Editing a minibinder against a Chryseobacterium DUF218 protein

The target is a DUF218 domain-containing protein from Chryseobacterium.

Target sequence: MKSIILILGAPNDVNGNLSITAIDRLNAAYELYQKDKKLSFLCSGGFGEHFNTSDLPHAHYVKQNLIKRGVFENDFLQHLITSNTVDDFRKATPVLEEANPEAVYVVTSDFHVTRAKMIFNIITEDRDINKKVTFIAAQSTHASDELKRLEEHENKAIKILIDNNYTLY

Starting minibinder: MSEKEEILEKLREILKELEEITDRVEKLYNENGGRNSSEFREIFIILDNMKNDIRKLIRLVKKLS

A model of the two together, with the target as the first chain:
């Protein structure tokens, strides 16, 4: 495989209907795939009380959406069962290192990309895979008040990370 | 070592053990061929909640004067 798109997980409802956040991310990932069909998908997202309480992993619903858009089944790596951003990168890193891709594109939301980069750099500080990664900030389509709430959540989470001396738990 | 530091060390150990358990459950889930999907979902959610509670305890204990 030459290059990999890692899509970070976002919420879905109990029936597996993807949130606006999840749709915005997969739209950006699909756009990238349309420009370069040599890309493989690594979809991330498992289960969580405020994230996905359906019987299938979040990544399953992302994969099914992309298949419906015409992505080939052989273009998917085994998805990751994760519950948060730290978990996403902890589980993705060994998979990415084993695959040894030419490039890695990490797709997440424009409001989340700063914190995602911080976490990724902490986990991969001394690893060669870090040098292969480009972050893709998916443009959010939320209403402005909901986007503001998401940004406030991110600011609080960043402050906690800084106050804990960049220690990941 | 102070009592505060002893508590923090034990909480970090518990968190590490919960991560190990979660990794092992994921292995079982991947080997299970789709059986018991609702049970696995509940197990993953419970483990995630436990880890988040431990993370919260660590933050609270760090704030103790």
């Amino acid at each position: 495989m030459k290059s990999i798109i890692l899509i970070l997980g976002a919420p879905n409802d109990v029936n597996g209907n993807l949130s606006i956040t999840a749709i915005d991310r997969l739209n950006a990932a699909y756009e990238l795939y349309q420009k370069d069909k040599k890309l493989s998908f690594l979809c991330s997202g498992g289960f969580g009380e405020h994230f996905n309480t359906s019987d299938l992993p979040h990544a399953h619903y992302v994969k099914q959406n992309l298949i419906k858009r015409g992505v080939f089944e052989n273009d998917f790596l085994q998805h990751l069962i994760t519950s948060n951003t730290v978990d996403d990168f902890r589980k993705a890193t060994p998979v990415l290192e084993e695959a040894n891709p030419e490039a890695v594109y990490v797709v997440t939301s424009d409001f989340h990309v700063t914190r995602a980069k911080m976490i990724f750099n902490i986990i991969t500080e001394d690893r060669d895979i870090n040098k292969k990664v480009t972050f893709i900030a998916a443009q959010s389509t939320h209403a402005s008040d909901e986007l503001k709430r998401l940004e406030e959540h991110e600011n609080k989470a960043i402050k906690i990370l800084i106050d804990n001396n960049y220690t990941l738990y | 070592m102070s009592e505060k530091e002893e508590i923090l060390e034990k909480l970090r150990e518990i968190l590490k053990e919960l991560e190990e358990i979660t990794d092992r459950v994921e292995k079982l889930y991947n080997e299970n061929g789709g059986r018991n999907s609702s049970e696995f979902r509940e197990i993953f959610i419970i483990l995630d909640n436990m880890k988040n509670d431990i993370r919260k305890l660590i933050r609270l204990v760090k704030k103790l004067s």

Every structure and effect below comes from computing models of the complex and comparing them, and none is measured.

Step 1 gives the binder aspartate in place of Thr22 on helix 1 and methionine in place of Ile45 on helix 2, and the pair is predicted to be very harmful. Thr22 has no consistent contact, while Ile45 rests against a target loop at Phe47, Gly48, Glu49 and Thr53. A flexible methionine may fit there less well than a branched isoleucine, but the variant cannot be placed reliably on the target, so neither edit can be singled out.

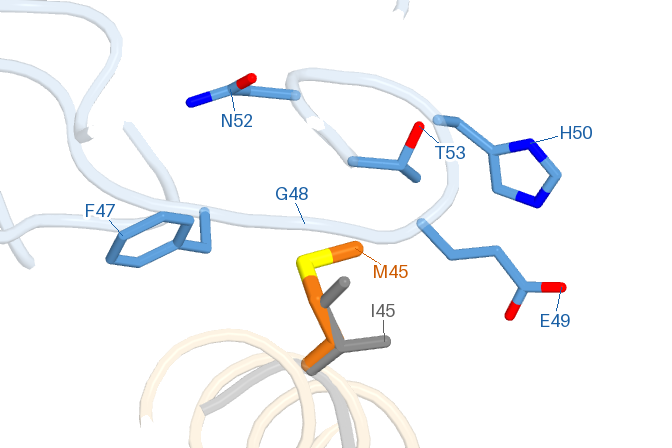
Methionine in place of Ile45, overlaid on the earlier pose near target Phe47, Gly48, Glu49 and Thr53, with the old side chain gray, the new one orange and target residues blue. Here and below, any dashes link polar atoms that lie close in one sampled model; the text goes by what most predictions agree on, which may be fewer bonds.

Step 2 tries aspartate in place of Glu26, with leucine in place of both Ile45 and Ile58. The predicted effect is strongly negative. Glu26, on helix 1, lies against target Ile81 and forms a salt bridge with target Lys91, while Ile58, on helix 2, meets target Tyr169. Aspartate shortens the acid's reach and leucine moves the branch point, so shape may matter even with charge and hydrophobicity preserved. No trustworthy pose emerges to check this.

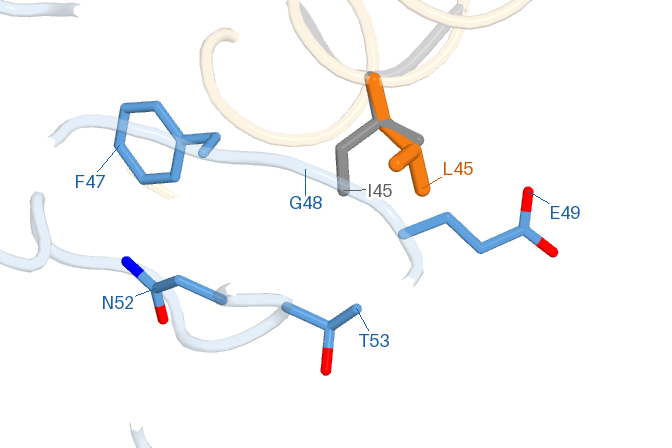
Leucine in place of Ile45, overlaid on the earlier pose beside target Phe47, Gly48 and Thr53.

In step 3, helix 2 gets lysine in place of Ser37, asparagine in place of Arg41 and tyrosine in place of Phe44, which is predicted to diminish binding sharply. Ser37 only grazes target Asp55, but Arg41 pairs with that acid and lies along target Phe47, Thr53 and Ser54. Phe44 sits against target Phe47 and Ile81. The new arrangement is uncertain, though losing a salt bridge and bringing a hydroxyl into a hydrophobic contact are both plausible costs.

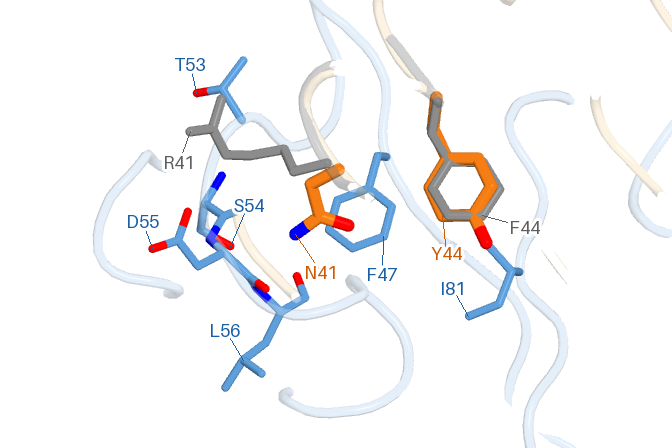
Asparagine in place of Arg41 and tyrosine in place of Phe44, superposed on the earlier pose with target Phe47, Asp55 and Ile81.

Step 4 puts glutamine in place of Asp23 and methionine in place of Glu26, with a large negative predicted effect. Both original acids are near target Lys91, Asp23 brushing it and Glu26 forming the salt bridge. Neutralizing both may leave that lysine without a good polar partner, although the variant has no dependable pose to inspect.

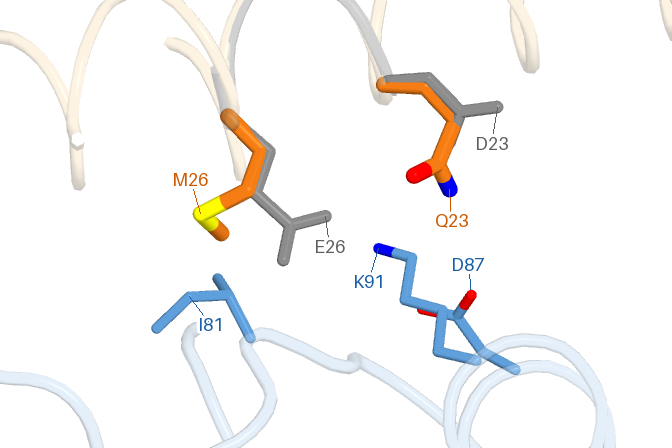
Methionine in place of Glu26 and glutamine in place of Asp23, overlaid on the earlier pose with target Ile81, Asp87 and Lys91.

Step 5 combines phenylalanine in place of Leu15, aspartate in place of Ser37 and tryptophan in place of Phe44. This is predicted to be very harmful, and the binder's position becomes unclear. Leu15, on helix 1, normally touches target Tyr169. Larger rings could crowd both that contact and the target's Phe47 and Ile81 patch, while the new acid could repel target Asp55.

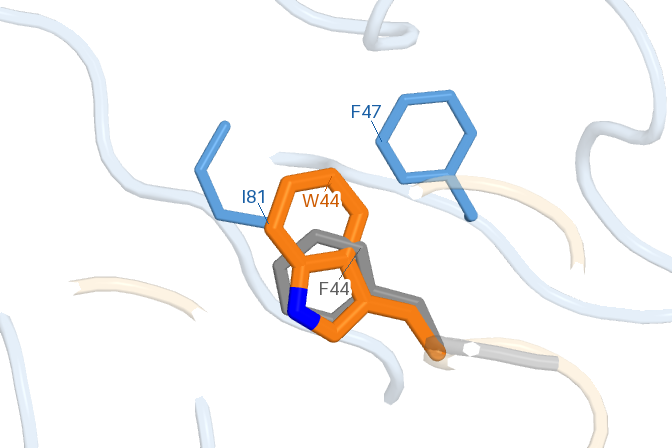
Tryptophan in place of Phe44, superposed on the earlier pose next to target Phe47 and Ile81.

Step 6 brings tryptophan in place of Leu15, asparagine in place of Ser38 and proline in place of Asn49, and is predicted to diminish binding greatly. Ser38 hardly reaches target Asp55, but Asn49 hydrogen-bonds to target Glu49. Proline cannot donate that bond and tends to disrupt the middle of a helix. It is a natural suspect, as is the extra bulk beside target Tyr169, but no reliable complex is available to settle it.

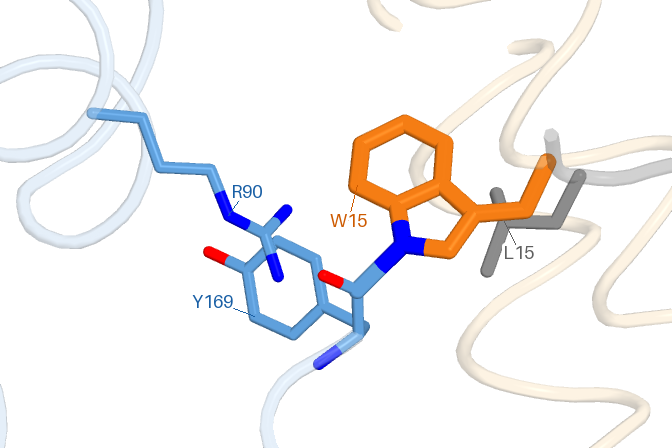
Tryptophan in place of Leu15, with target Arg90 and Tyr169.

Step 7 tries phenylalanine in place of Asn30 on helix 1 and lysine in place of Ser38 on helix 2. The pair is predicted to be helpful. Where Asn30 only skims target Gln78, the new ring lies against target Gln78, His79 and Ile81. Lys38 stays in marginal contact with target Asp55, like the serine before it. Added surface burial by the ring seems the likelier explanation, though charge attraction could contribute. Both edits enter the best design so far.

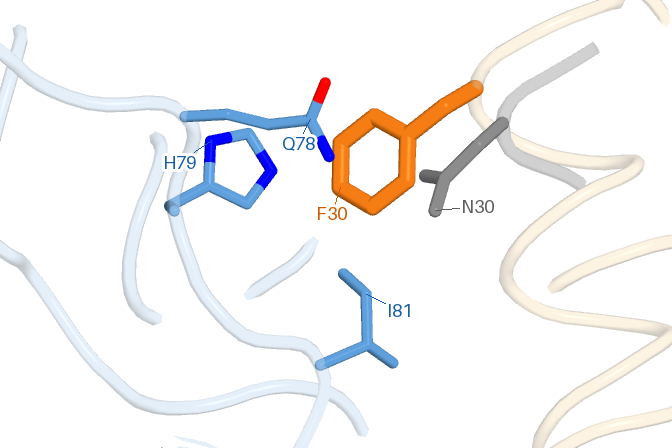
Phenylalanine in place of Asn30, with target Gln78, His79 and Ile81.

For step 8, helix 2 takes lysine in place of Arg41, glutamine in place of Asp48 and tyrosine in place of Lys62, and the predicted effect is strongly negative. These edits alter the salt bridge to target Asp55 and the hydrogen bonds to target Ser83 and Tyr169, respectively. Lysine at least retains the positive charge, but without a credible pose there is no telling which contacts survive.

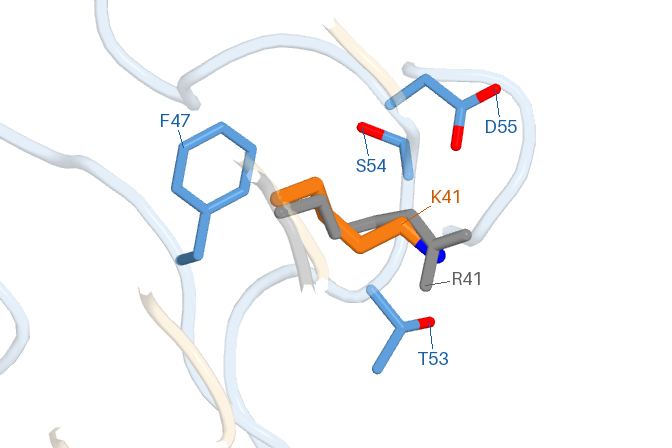
Lysine in place of Arg41, beside target Phe47, Thr53, Ser54 and Asp55.

Step 9, with aspartate in place of Glu26 and methionine in place of Ser37, is predicted to be harmful. In the best design so far, Glu26 hydrogen-bonds to the backbone of target Ile81 as well as pairing with target Lys91. Aspartate, a methylene shorter, scarcely reaches either. Met37 meanwhile trades the serine's contact with target Asp55 for target Leu56. Lost reach at position 26 is a reasonable reading, and it fits step 2 too.

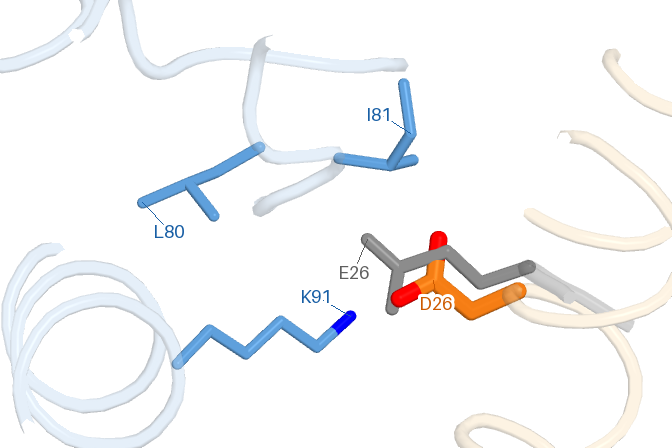
Aspartate in place of Glu26, near target Leu80, Ile81 and Lys91.

Step 10 uses valine in place of Ile45 and glutamate in place of Asp48, which is predicted to diminish binding substantially. Glu48 preserves the hydrogen bond to target Ser83. The smaller valine, however, only grazes target Phe47 and Glu49, whereas isoleucine sits against target Phe47, Gly48 and Thr53. The binder also shifts, perhaps because one side chain shrinks as its neighbour a turn away grows.

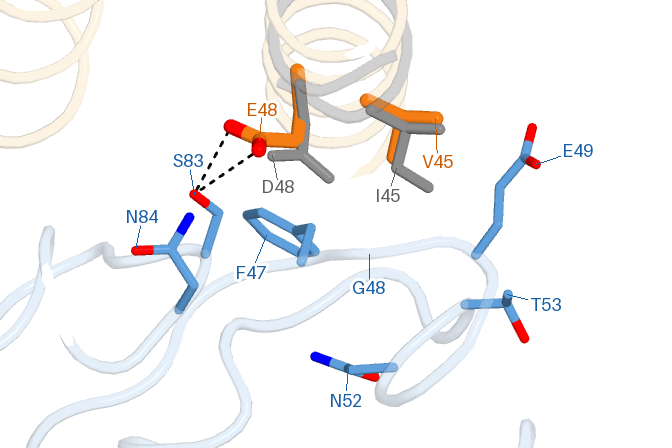
Glutamate in place of Asp48 and valine in place of Ile45, with target Phe47, Glu49 and Ser83.

Step 11 puts leucine in place of both Tyr29 and Arg41. The predicted effect is large and negative, with no clear placement of the binder. Tyr29, on helix 1, covers target Pro57 and Ile81, and a leucine may be too small to span them. At position 41, leucine offers hydrophobic surface but no charge for target Asp55.

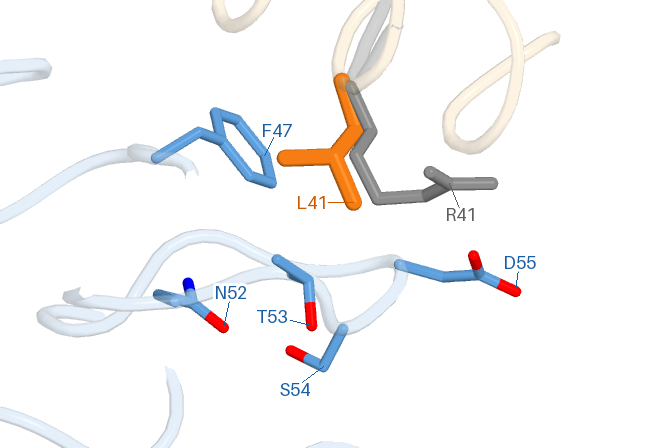
Leucine in place of Arg41, overlaid on the earlier pose by target Phe47, Thr53 and Asp55.

In step 12, histidine in place of Glu26 and alanine in place of Arg55 are together predicted to be very harmful. Arg55, on helix 2, lies against target Tyr169 and hydrogen-bonds to its backbone, a bond an alanine side chain cannot make. Histidine's ring may be a poor substitute for a flexible chain reaching target Ile81 and Lys91. The modelled complex is too uncertain to separate these possibilities.

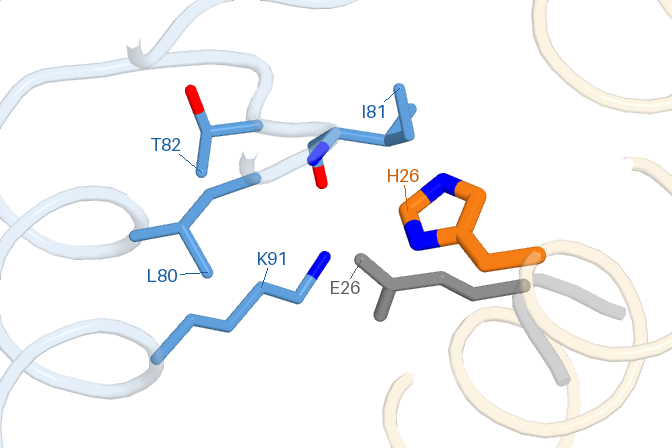
Histidine in place of Glu26, with target Leu80, Ile81, Thr82 and Lys91.

Step 13 introduces proline in place of Ser37 and lysine in place of Arg41, and is predicted to boost binding. Lys41 retains the salt bridge to target Asp55, still lies along target Phe47 and Thr53, and adds a hydrogen bond to that threonine's backbone. Pro37 makes little contact, but it sits near the start of helix 2, where proline is often well tolerated. Both edits are kept. The result suggests that the trouble in step 8 comes from its other edits, unless Lys41 depends on the proline.

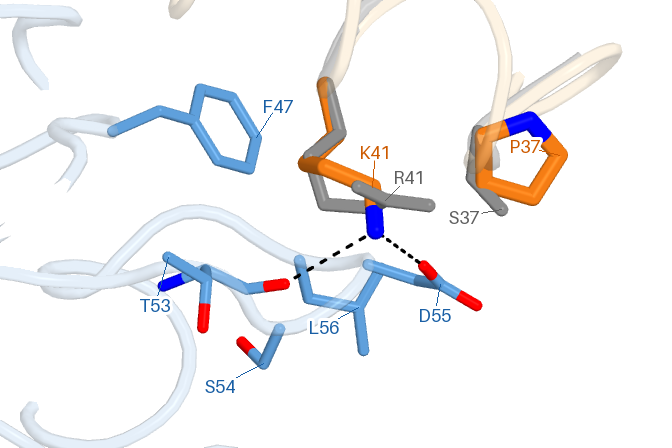
Lysine in place of Arg41 and proline in place of Ser37, beside target Phe47, Thr53 and Asp55.

Step 14 tests glycine in place of Asp48 with lysine in place of Asn49, and the predicted effect is negative. Lys49 forms a salt bridge with target Glu49 where asparagine has a hydrogen bond, but the glycine loses the bond to target Ser83 and finds no lasting contact. That loss, or glycine's low helix propensity, may outweigh the new charge pair, though the lysine could itself be a cost.

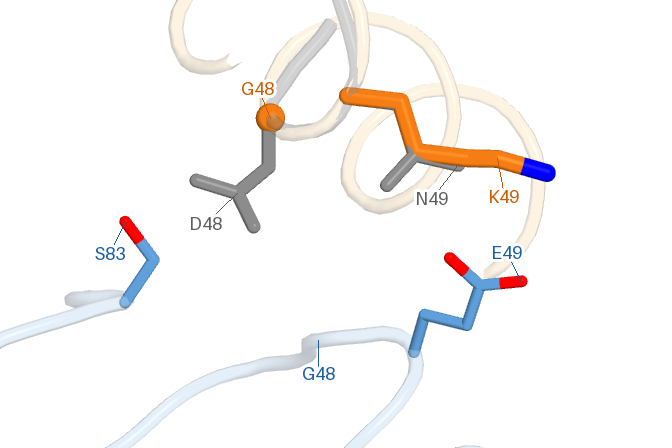
Lysine in place of Asn49 and glycine in place of Asp48, with target Gly48, Glu49 and Ser83.

Step 15 has tyrosine in place of both Arg12 and Phe30 on helix 1, a combination predicted to be very harmful. The binder adopts a different pose in which neither tyrosine consistently touches the target. Arg12 has only a faint contact with target Tyr169 to lose, whereas Phe30 covers target Gln78, His79 and Ile81, so the added hydroxyl may not suit that patch.

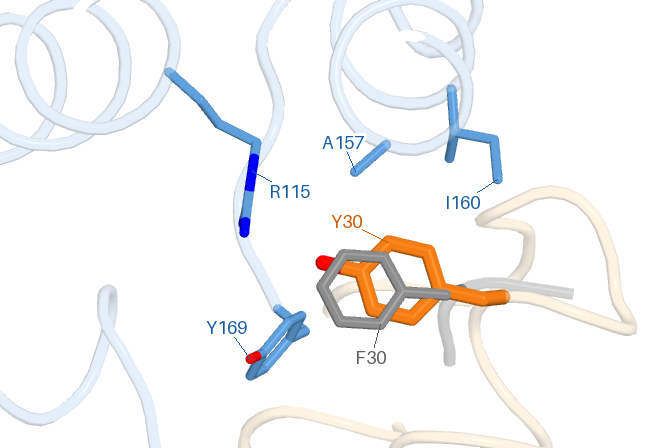
Tyrosine in place of Phe30, with the old binder overlaid on the new pose and target Arg115, Ala157, Ile160 and Tyr169 drawn.

Step 16 puts tyrosine in place of both Phe30 and Phe44 and is predicted to diminish binding. Again the pose changes. Tyr30 hydrogen-bonds to target His60, and Tyr44 lies against target Leu56 and Pro57 instead of target Phe47 and Ile81. Every variant with tyrosine at either position fares worse, which suggests that the surface around target Ile81 prefers nonpolar rings, although neither edit is tested alone.

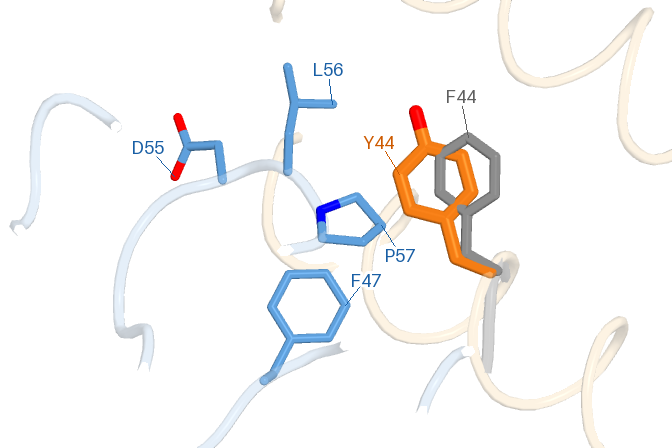
Tyrosine in place of Phe44, with the old binder overlaid on the new pose near target Phe47, Leu56 and Pro57.

Step 17 pairs aspartate in place of Glu26 with alanine in place of Pro37, and the predicted effect is strongly negative. No reliable pose results. Pro37 only brushes target Asp55, so any cost there may concern the helix's shape. The shorter acid may again fall short of target Ile81 and Lys91, as in step 9.

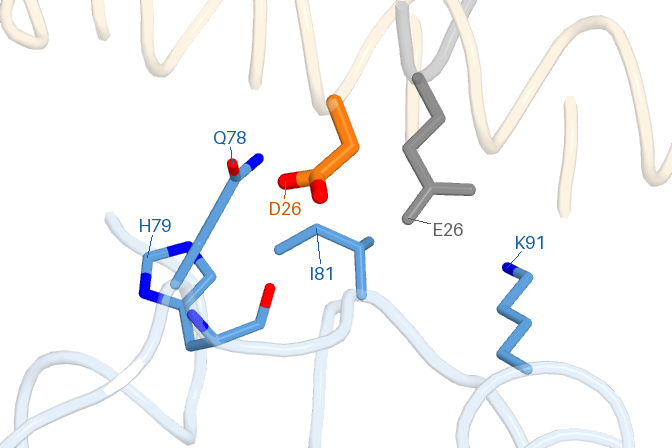
Aspartate in place of Glu26, with target Gln78, His79, Ile81 and Lys91.

Step 18 combines aspartate in place of Thr22, glutamine in place of Glu26 and alanine in place of Arg55. The set is predicted to be helpful. Gln26 keeps glutamate's length and hydrogen-bonds to both target Lys91 and the backbone of target Ile81. Asp22 takes over the salt bridge to that lysine, despite sitting near the like charge of target Asp87. Ala55 still touches target Tyr169, without the backbone bond.

Elsewhere, binder Glu19 and Asp23 engage target Arg90, and binder Lys51 pairs with target Asp87. Binder Asp48 and Lys62 lose their hydrogen bonds, and binder Lys41 lies less closely against target Asp55. Asp22 and Ala55 each appear in an earlier losing set, so context seems to matter, perhaps because positions 22 and 26 now share the work. All three edits are carried forward.

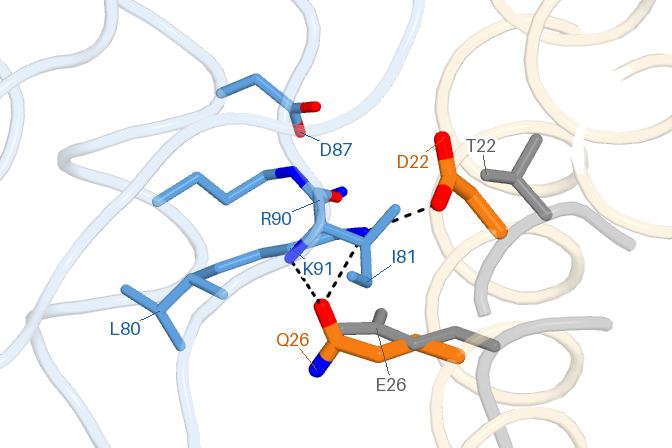
Glutamine in place of Glu26 and aspartate in place of Thr22, near target Ile81, Asp87, Arg90 and Lys91.

Step 19 tries methionine in place of Ile45 and glycine in place of Asp48, which is predicted to be harmless but no gain. Met45 keeps the contacts with target Phe47 and Gly48 and extends to target Glu49, while the glycine just skims target Ser83. Asp48 has already lost its hydrogen bond, which may make it cheaper to remove than in step 14. Methionine can evidently fit here, weakening the suspicion raised in step 1. Neither edit is kept.

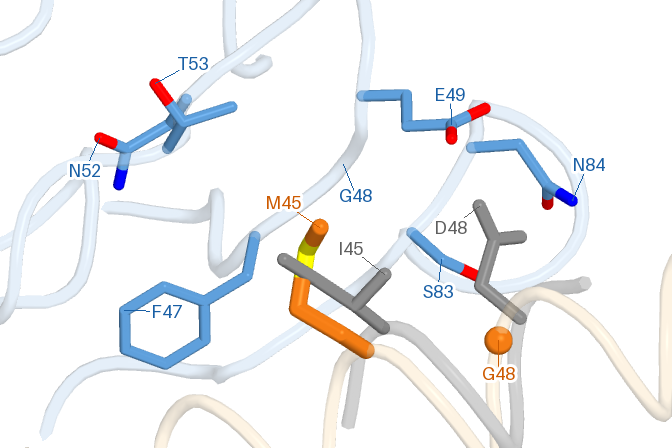
Methionine in place of Ile45 and glycine in place of Asp48, with target Phe47, Gly48, Glu49 and Ser83.

The best design overall comes from step 18. It carries Asp22, Gln26, Phe30, Pro37, Lys38, Lys41 and Ala55, which together are predicted to boost binding greatly over the start, with a confidently modelled interface.

Final sequence: MSEKEEILEKLREILKELEEIDDRVQKLYFENGGRNPKEFKEIFIILDNMKNDIAKLIRLVKKLS

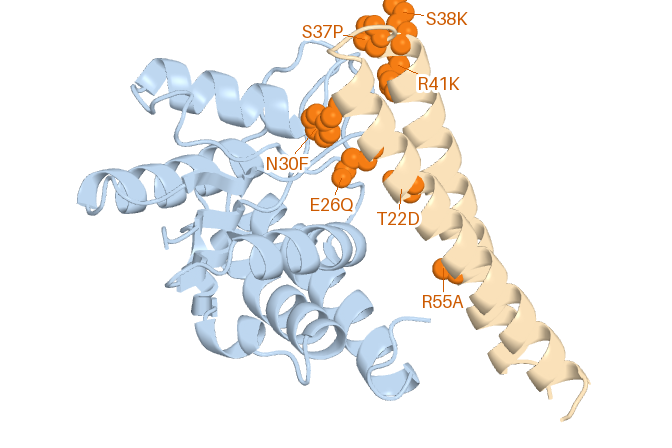
The whole final complex, with the target pale blue, the binder pale orange and side chains that differ from the start as orange spheres.

For this target, the predictions favor a hydrophobic centre built around target Phe47 and Ile81. The binder supplies it with Tyr29, Phe30, Phe44 and a sizeable nonpolar residue at 45, either isoleucine or, in the final setting, methionine. Binder Leu15, Ala55 and Ile58 provide a further nonpolar surface for target Tyr169.

Around that centre, they favor a long positive side chain at binder position 41 for target Asp55, and a polar one of glutamine's length at 26 to reach target Lys91 and the backbone of target Ile81. Binder acids at 19, 22 and 23 complement target Arg90 and Lys91, while binder Lys51 meets target Asp87.

They argue against aspartate at binder position 26, tyrosine at 30 or 44, an uncharged residue at 41, valine at 45, large rings at 15 and proline in the middle of helix 2. Each warning comes from edits made in groups, and several edits that lose in one combination are predicted to do well in another.